Scientist: A proline sits in a target loop, between a phenylalanine and an aspartate, just past a helix. That site belongs to a DNA helicase DnaB-like N-terminal domain-containing protein from an Acidobacteriota bacterium.

The target sequence is MDEAERHLSTAEMERSLLAALCASALDPQTHAEILERLAVHTYANPDHKVIFGALLKMPRASAQHIRETLSARLTLLGFPDIDVEPIFELAPPSPERIRTLLHQLSR

Our starting minibinder, 87 residues long, is SEEELEEFLREVREVFERELREFLEEYGVDVDIDEAWEEFEELIRDAIEYLRNDKGFSDESAFSKIRRHLKAIIRVFAEELEERARR

This is the structural model for those sequences.
Amino acid sequence: MDEAERHLSTAEMERSLLAALCASALDPQTHAEILERLAVHTYANPDHKVIFGALLKMPRASAQHIRETLSARLTLLGFPDIDVEPIFELAPPSPERIRTLLHQLSR
Amino acid sequence: SEEELEEFLREVREVFERELREFLEEYGVDVDIDEAWEEFEELIRDAIEYLRNDKGFSDESAFSKIRRHLKAIIRVFAEELEERARR
Repeated sequence: MDEAERHLSTAEMERSLLAALCASALDPQTHAEILERLAVHTYANPDHKVIFGALLKMPRASAQHIRETLSARLTLLGFPDIDVEPIFELAPPSPERIRTLLHQLSR
Repeated sequence: SEEELEEFLREVREVFERELREFLEEYGVDVDIDEAWEEFEELIRDAIEYLRNDKGFSDESAFSKIRRHLKAIIRVFAEELEERARR
């Protein structure tokens, strides 16, 4: 408990889980749990829904490949205006944080 | 304007054909470049019209946004063409 827990809005929780998907090094089960939750989630930020859809087309891409191509995929999907920097600027959440976020979104 | 859009698309086509030829040689994929351009051009027109009509971009701002990522867009498009060719 070395940091104060901050309440996150739904959009902030969405951004954190998307950042986790864009980073490398998730174990396969955690990765699948994020995908399952976000697939049925009702998005507070509609841009996050589109970003998730683009990431589904890149199931095994490295973090570097995602960073290099995500904007391009969004453009080809018809959303050339979506800014991906908020996703890449965020430090990916720890595995414990991911479990907390998944529980919070399941409610 | 329509005239500015057609000039921009000619510029885009030059980059597209160069980048796609390099990709096809590297990965050994047989794709009709003229047919691929027809599909790619439509996607770029749709993106520009969306930026102008739905998001309020000027022509130059919309062109600049596409131009900034153009090589990456072509690469992703070429990867999808390769995937289709393998089926």

Colleague: Every structure and outcome here is computed, and none rests on a binding measurement. Binder helix 2 lies against the target's loop residues Pro80 and Asp81, while helix 3 meets the target helix around Ala72, Arg73 and Leu76. Each round starts from the best design so far, the parent.

Scientist: Binder Leu51 touches target Pro80 and Asp81, binder Lys65 touches that aspartate, and binder Arg75 has no steady partner. With L51V, K65R and R75M, do we lose affinity?

Colleague: Yes, predicted affinity falls, so the parent stays. The valine and arginine keep their partners, but binder Tyr50 leaves target Pro80, and binder Glu79 loses its salt bridge to target Arg73. Those losses may outweigh new packing on target Leu76.

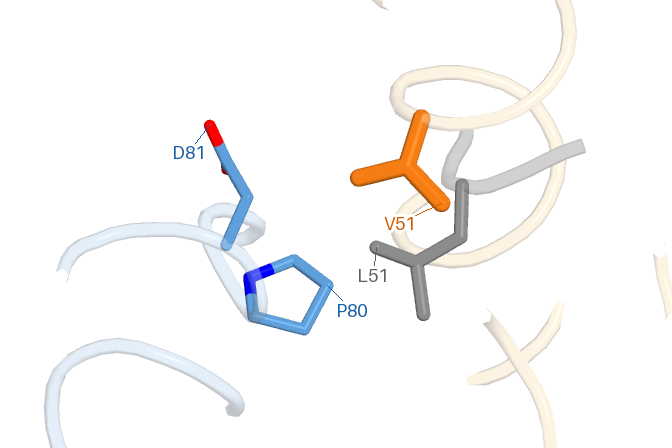
L51V beside target Pro80 and Asp81, with the old side chain gray, the new one orange and target residues blue. Dashes in these pictures mark polar contacts in a single prediction; the description keeps to bonds found in a majority of the models.

Scientist: Binder Tyr50 rests against target Pro80 and Asp81, while binder Ala78 makes no lasting contact. Is the Y50H, A78S variant predicted to be the better binder?

Colleague: No, it is predicted comparable, and isn't kept. The binder shifts, and the histidine hydrogen-bonds to the backbone of target Leu77. Gains at target Leu76 and Gly78 seem to offset losses at Pro80 and Asp81.

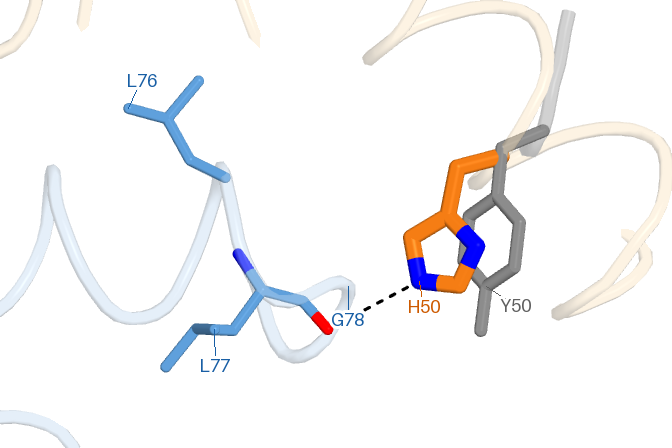
Y50H near target Leu76, Leu77 and Gly78, with the old binder laid onto the new pose.

Scientist: Now Y50H comes with L43A and F57W. Binder Leu43 grazes target Leu76, and the binder's loop residue Phe57 has no steady partner. Tell me whether binding gets better or worse.

Colleague: Better, by prediction, and this becomes the parent. The histidine meets target Phe79 and hydrogen-bonds to Asp81, while the alanine and tryptophan only brush the target. Binder Phe40 and Phe77 reach target Leu76, though binder Glu79 loses its salt bridge. Since Y50H brings no gain in the previous round, its companions probably matter.

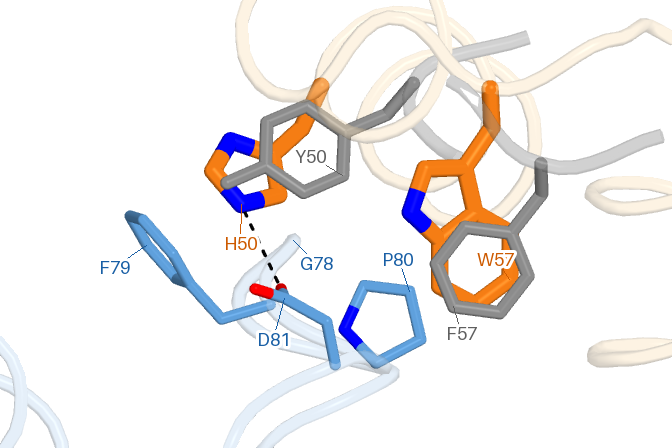
Y50H and F57W beside the target loop from Gly78 to Asp81.

Scientist: Binder Lys55 forms a salt bridge with target Asp81, and binder Ile73 nestles among target Ala72, Thr75 and Leu76. Might K55R with I73W be expected to bind more poorly?

Colleague: Yes, far poorer binding is expected. No reliable bound arrangement emerges, perhaps because tryptophan is too bulky for that spot.

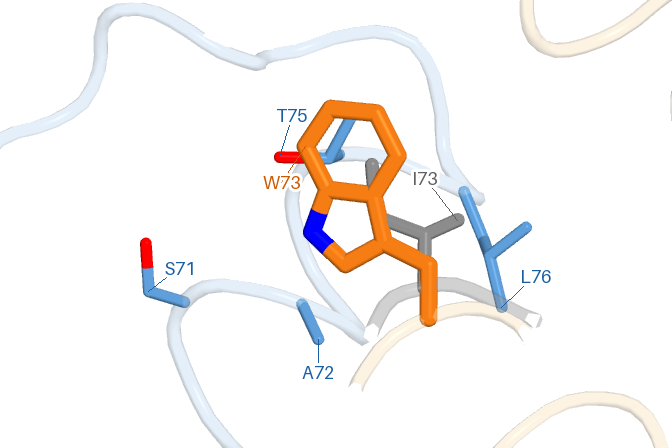
I73W with target Ser71, Ala72, Thr75 and Leu76.

Scientist: In binder helix 3, Val76 touches target Thr69, Ala72, Arg73 and Leu76, while binder His69 and Glu83 lack steady contacts. What happens to affinity with H69P, V76A and E83D?

Colleague: Predicted affinity rises, and all three carry forward. The alanine keeps target Ala72 and Arg73, the aspartate grazes target Lys57, and the proline has no partner. Binder Glu79 gains a hydrogen bond to target His65 and regains its salt bridge. A smaller side chain at 76 may let the helices settle together, but no replacement is tested alone.

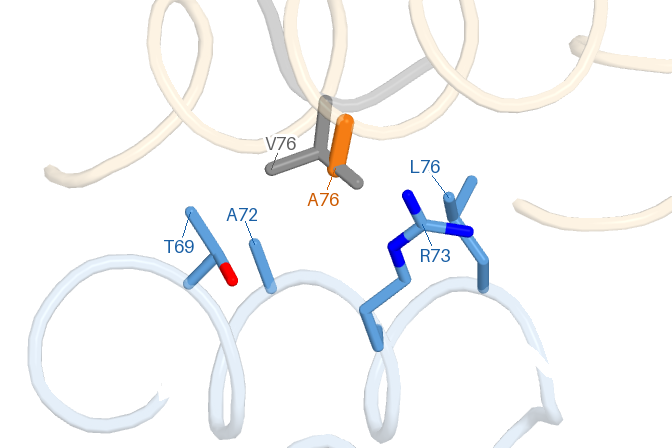
V76A with target Thr69, Ala72, Arg73 and Leu76.

Scientist: I73F, F77M and E79Q change that glutamate and two binder residues touching target Leu76. Is this a stronger or weaker binder than the parent?

Colleague: Much weaker, by prediction, with no dependable placement. Crowding at binder position 73 and loss of the charge facing target Arg73 are both plausible causes.

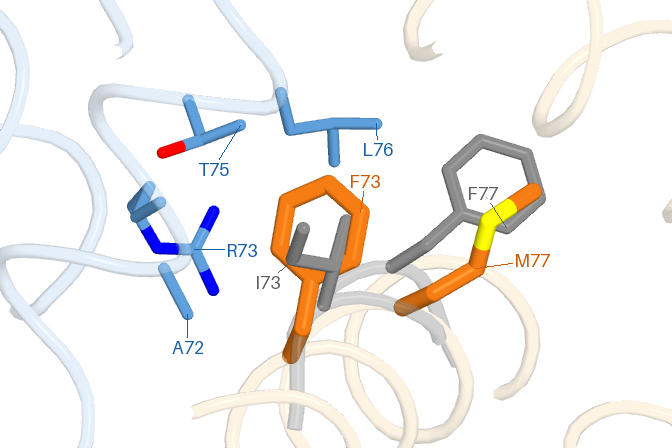
I73F and F77M with target Ala72, Arg73, Thr75 and Leu76.

Scientist: Binder Leu51 and Ile66 both touch target Pro80, and the binder's Ala72 skims the target's Ala72. If we make L51A, I66R and A72S, do we lose affinity?

Colleague: Yes, predicted affinity falls sharply, and the docking is uncertain. Shrinking one hydrophobic side chain and charging another probably spoils the cover over the proline ring.

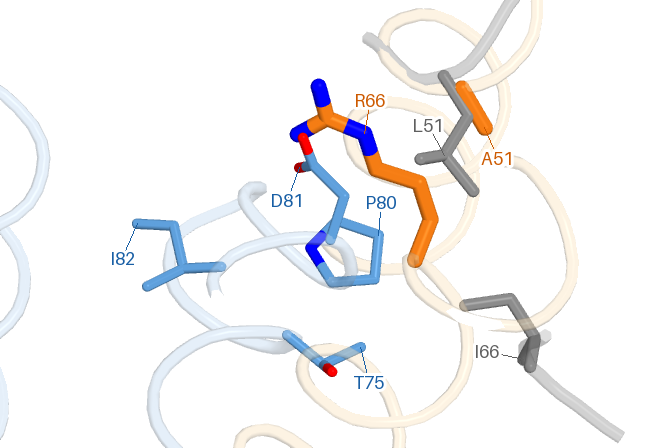
I66R and L51A near target Thr75, Pro80, Asp81 and Ile82, with the variant laid onto the parent's pose.

Scientist: Binder Phe40 touches target Leu76, binder Ile66 touches target Pro80, and binder Glu79 pairs with target His65 and Arg73. Is the F40L, I66V, E79R variant predicted to be better?

Colleague: No, it is predicted far worse. The leucine hardly reaches its partner, and the other two lose theirs. Shorter side chains likely leave gaps, and arginine would face a like charge on target Arg73.

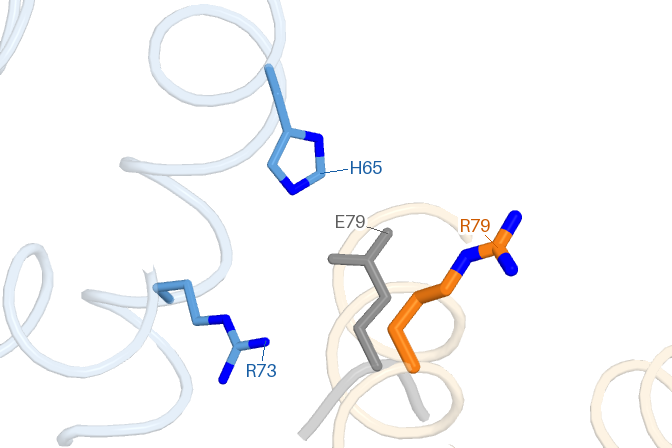
E79R with target His65 and Arg73.

Scientist: L51F, F77Y and E79D alter the binder's leucine against target Pro80, its phenylalanine against target Leu76, and the same glutamate. Tell me whether that leaves binding better or worse.

Colleague: Far worse, as modelled, with no trustworthy complex to inspect. The chemistry changes only modestly, which suggests that size and reach matter.

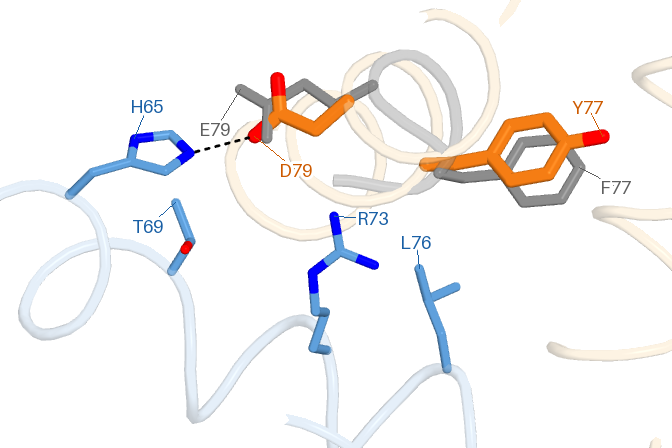
E79D and F77Y with target His65, Thr69, Arg73 and Leu76.

Scientist: Binder Ala47 lies against target Gly78 and Pro80, binder His50 against target Phe79 and Asp81, and binder Lys65 against the proline. Might A47T, H50D and K65S bind more poorly?

Colleague: Yes, much poorer binding is expected. The binder finds no convincing position, possibly because the new aspartate repels target Asp81.

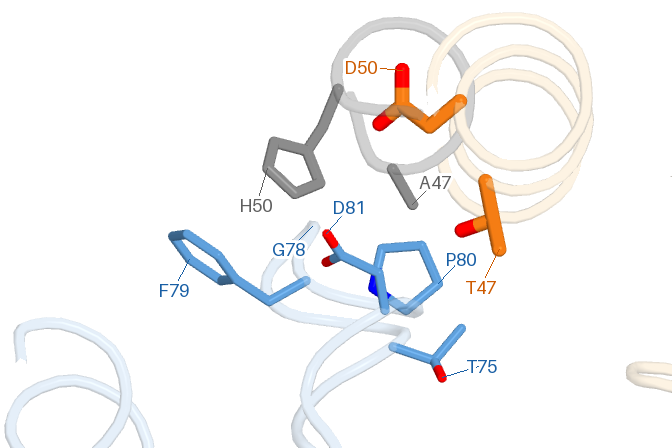
A47T and H50D with target Thr75 and the loop from Gly78 to Asp81.

Scientist: Binder Asp46 brushes target Gly78, and binder Glu80 now forms a salt bridge with target Lys57. What happens to affinity with D46G and E80I?

Colleague: Computed affinity rises, giving a new parent. The glycine still only brushes the loop. The isoleucine lies against target Arg73, which binder Ala76 releases. Arginine's hydrocarbon stem may suit a nonpolar neighbour, though either replacement could be responsible.

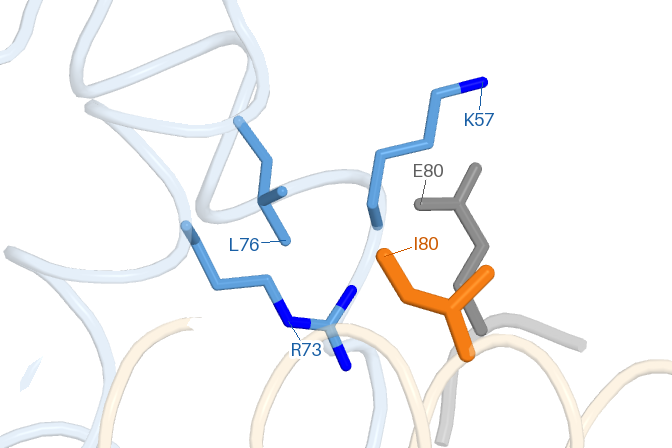
E80I with target Lys57, Arg73 and Leu76.

Scientist: Binder Ala47 and Lys65 touch target Pro80, and binder Ile73 sits on the target helix. Is the A47T, K65R, I73V variant stronger or weaker?

Colleague: Much weaker, in the prediction. The threonine and arginine hydrogen-bond to the target backbone at Thr75 and Pro80 respectively, and the valine keeps its partners. But binder Ala43, His50 and Lys55 lose packing, which the added bonds apparently cannot repay.

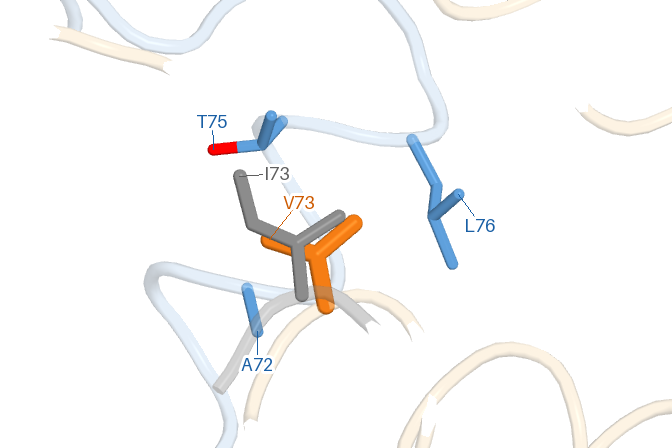
I73V with target Ala72, Thr75 and Leu76.

Scientist: Binder His50, Phe77 and Ile80 touch target Phe79, Leu76 and Arg73 respectively. If we make H50N, F77M and I80T, do we lose affinity?

Colleague: Yes, modelled affinity falls. The asparagine hydrogen-bonds to target Gly78's backbone and the threonine to target Arg73, while the methionine scarcely reaches target Leu76. Again, polar bonds seem a poor trade for packing.

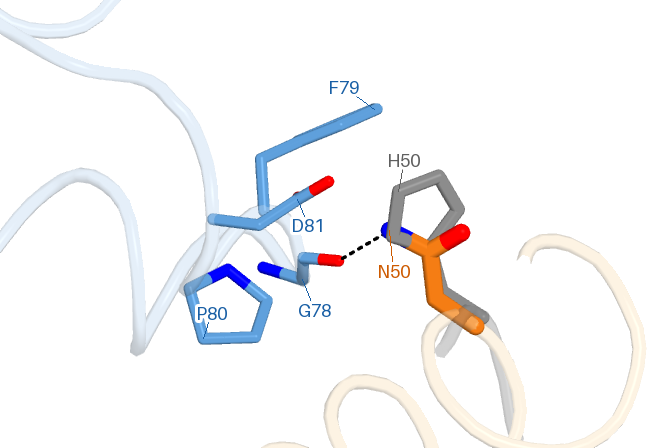
H50N with target Gly78, Phe79, Pro80 and Asp81.

Scientist: Binder Phe40 meets target Leu76, binder His50 bonds to target Asp81, and binder Ala76 meets target Ala72. Is the F40H, H50F, A76Q variant predicted to be better?

Colleague: No, it is predicted far worse, without a credible bound structure. Phenylalanine cannot make histidine's hydrogen bond, and glutamine may be too long to fit between the helices.

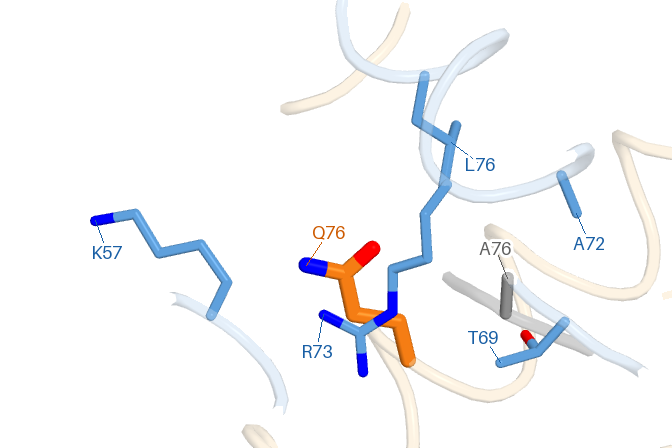
A76Q near target Thr69, Ala72, Arg73 and Leu76, with the variant laid onto the parent's pose.

Scientist: K55F and I73Q replace the binder's lysine paired with target Asp81 and its isoleucine on the target helix. Tell me whether binding ends up better or worse.

Colleague: Far worse, as computed. The phenylalanine touches target Asp81 without a salt bridge, and the glutamine misses target Leu76. Binder His50 also trades its usual partners for target Pro80, so both halves of the interface probably suffer.

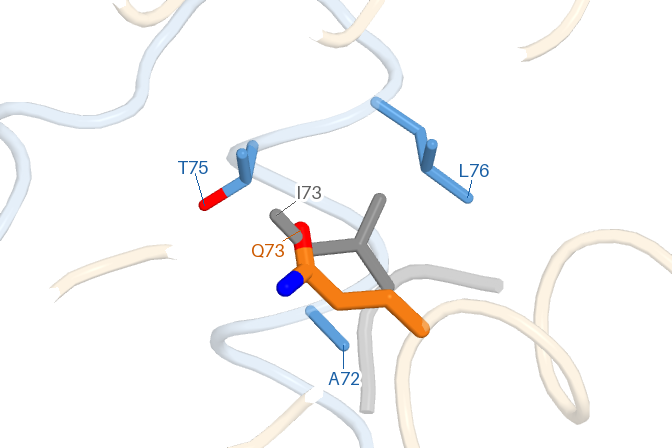
I73Q with target Ala72, Thr75 and Leu76.

Scientist: Binder Ala47 and Lys65 rest on target Pro80, which binder Ile66 now only grazes. Might A47L, K65F and I66L bind more poorly?

Colleague: Yes, far poorer binding is expected, and the placement is unresolved. Extra bulk may crowd the target loop, but there are no reliable contacts to confirm that.

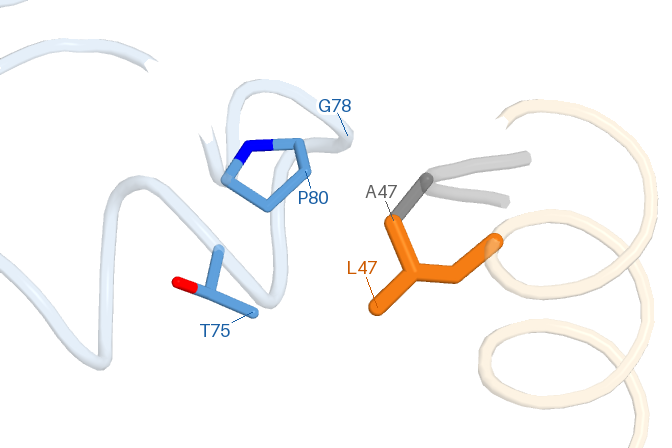
A47L with target Thr75, Gly78 and Pro80.

Scientist: Which design comes out best overall?

Colleague: The one carrying L43A, Y50H, F57W, H69P, V76A, E83D, D46G and E80I. It is predicted to bind far better than the start, with a confidently modelled interface.

Its sequence is SEEELEEFLREVREVFERELREFLEEYGVDVDIDEAWEEFEEAIRGAIEHLRNDKGWSDESAFSKIRRPLKAIIRAFAEILEDRARR

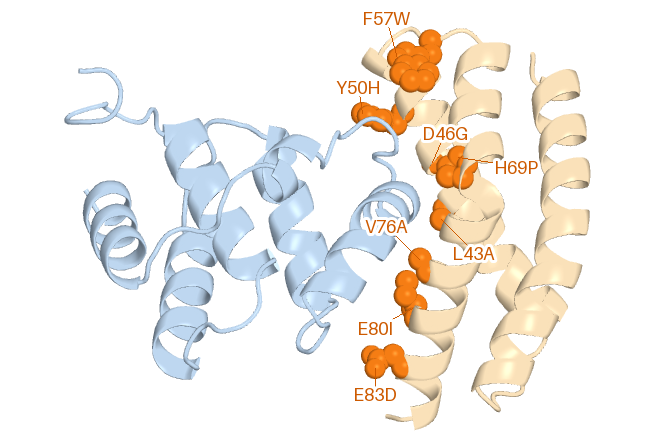
The final complex, with the target pale blue, the binder pale orange and side chains that differ from the start as orange spheres.

Scientist: So what does this target want from a binder?

Colleague: Against the target helix, the predictions favor hydrophobic cover for Leu76, supplied by binder Phe40, Ala43, Ile73 and Phe77. They also favor a small binder residue at 76 facing target Ala72, a nonpolar one at 80 along target Arg73, and glutamate at 79 reaching target His65.

At the loop, they favor binder Ala47, Leu51 and Lys65 around target Pro80, with binder His50 and Lys55 giving target Asp81 a hydrogen bond and a positive charge.

They disfavor enlarging binder Ala47, replacing binder Leu51, Ile73 or Glu79, and giving up packing for extra hydrogen bonds. Because the replacements come in groups, each single-position preference remains an inference.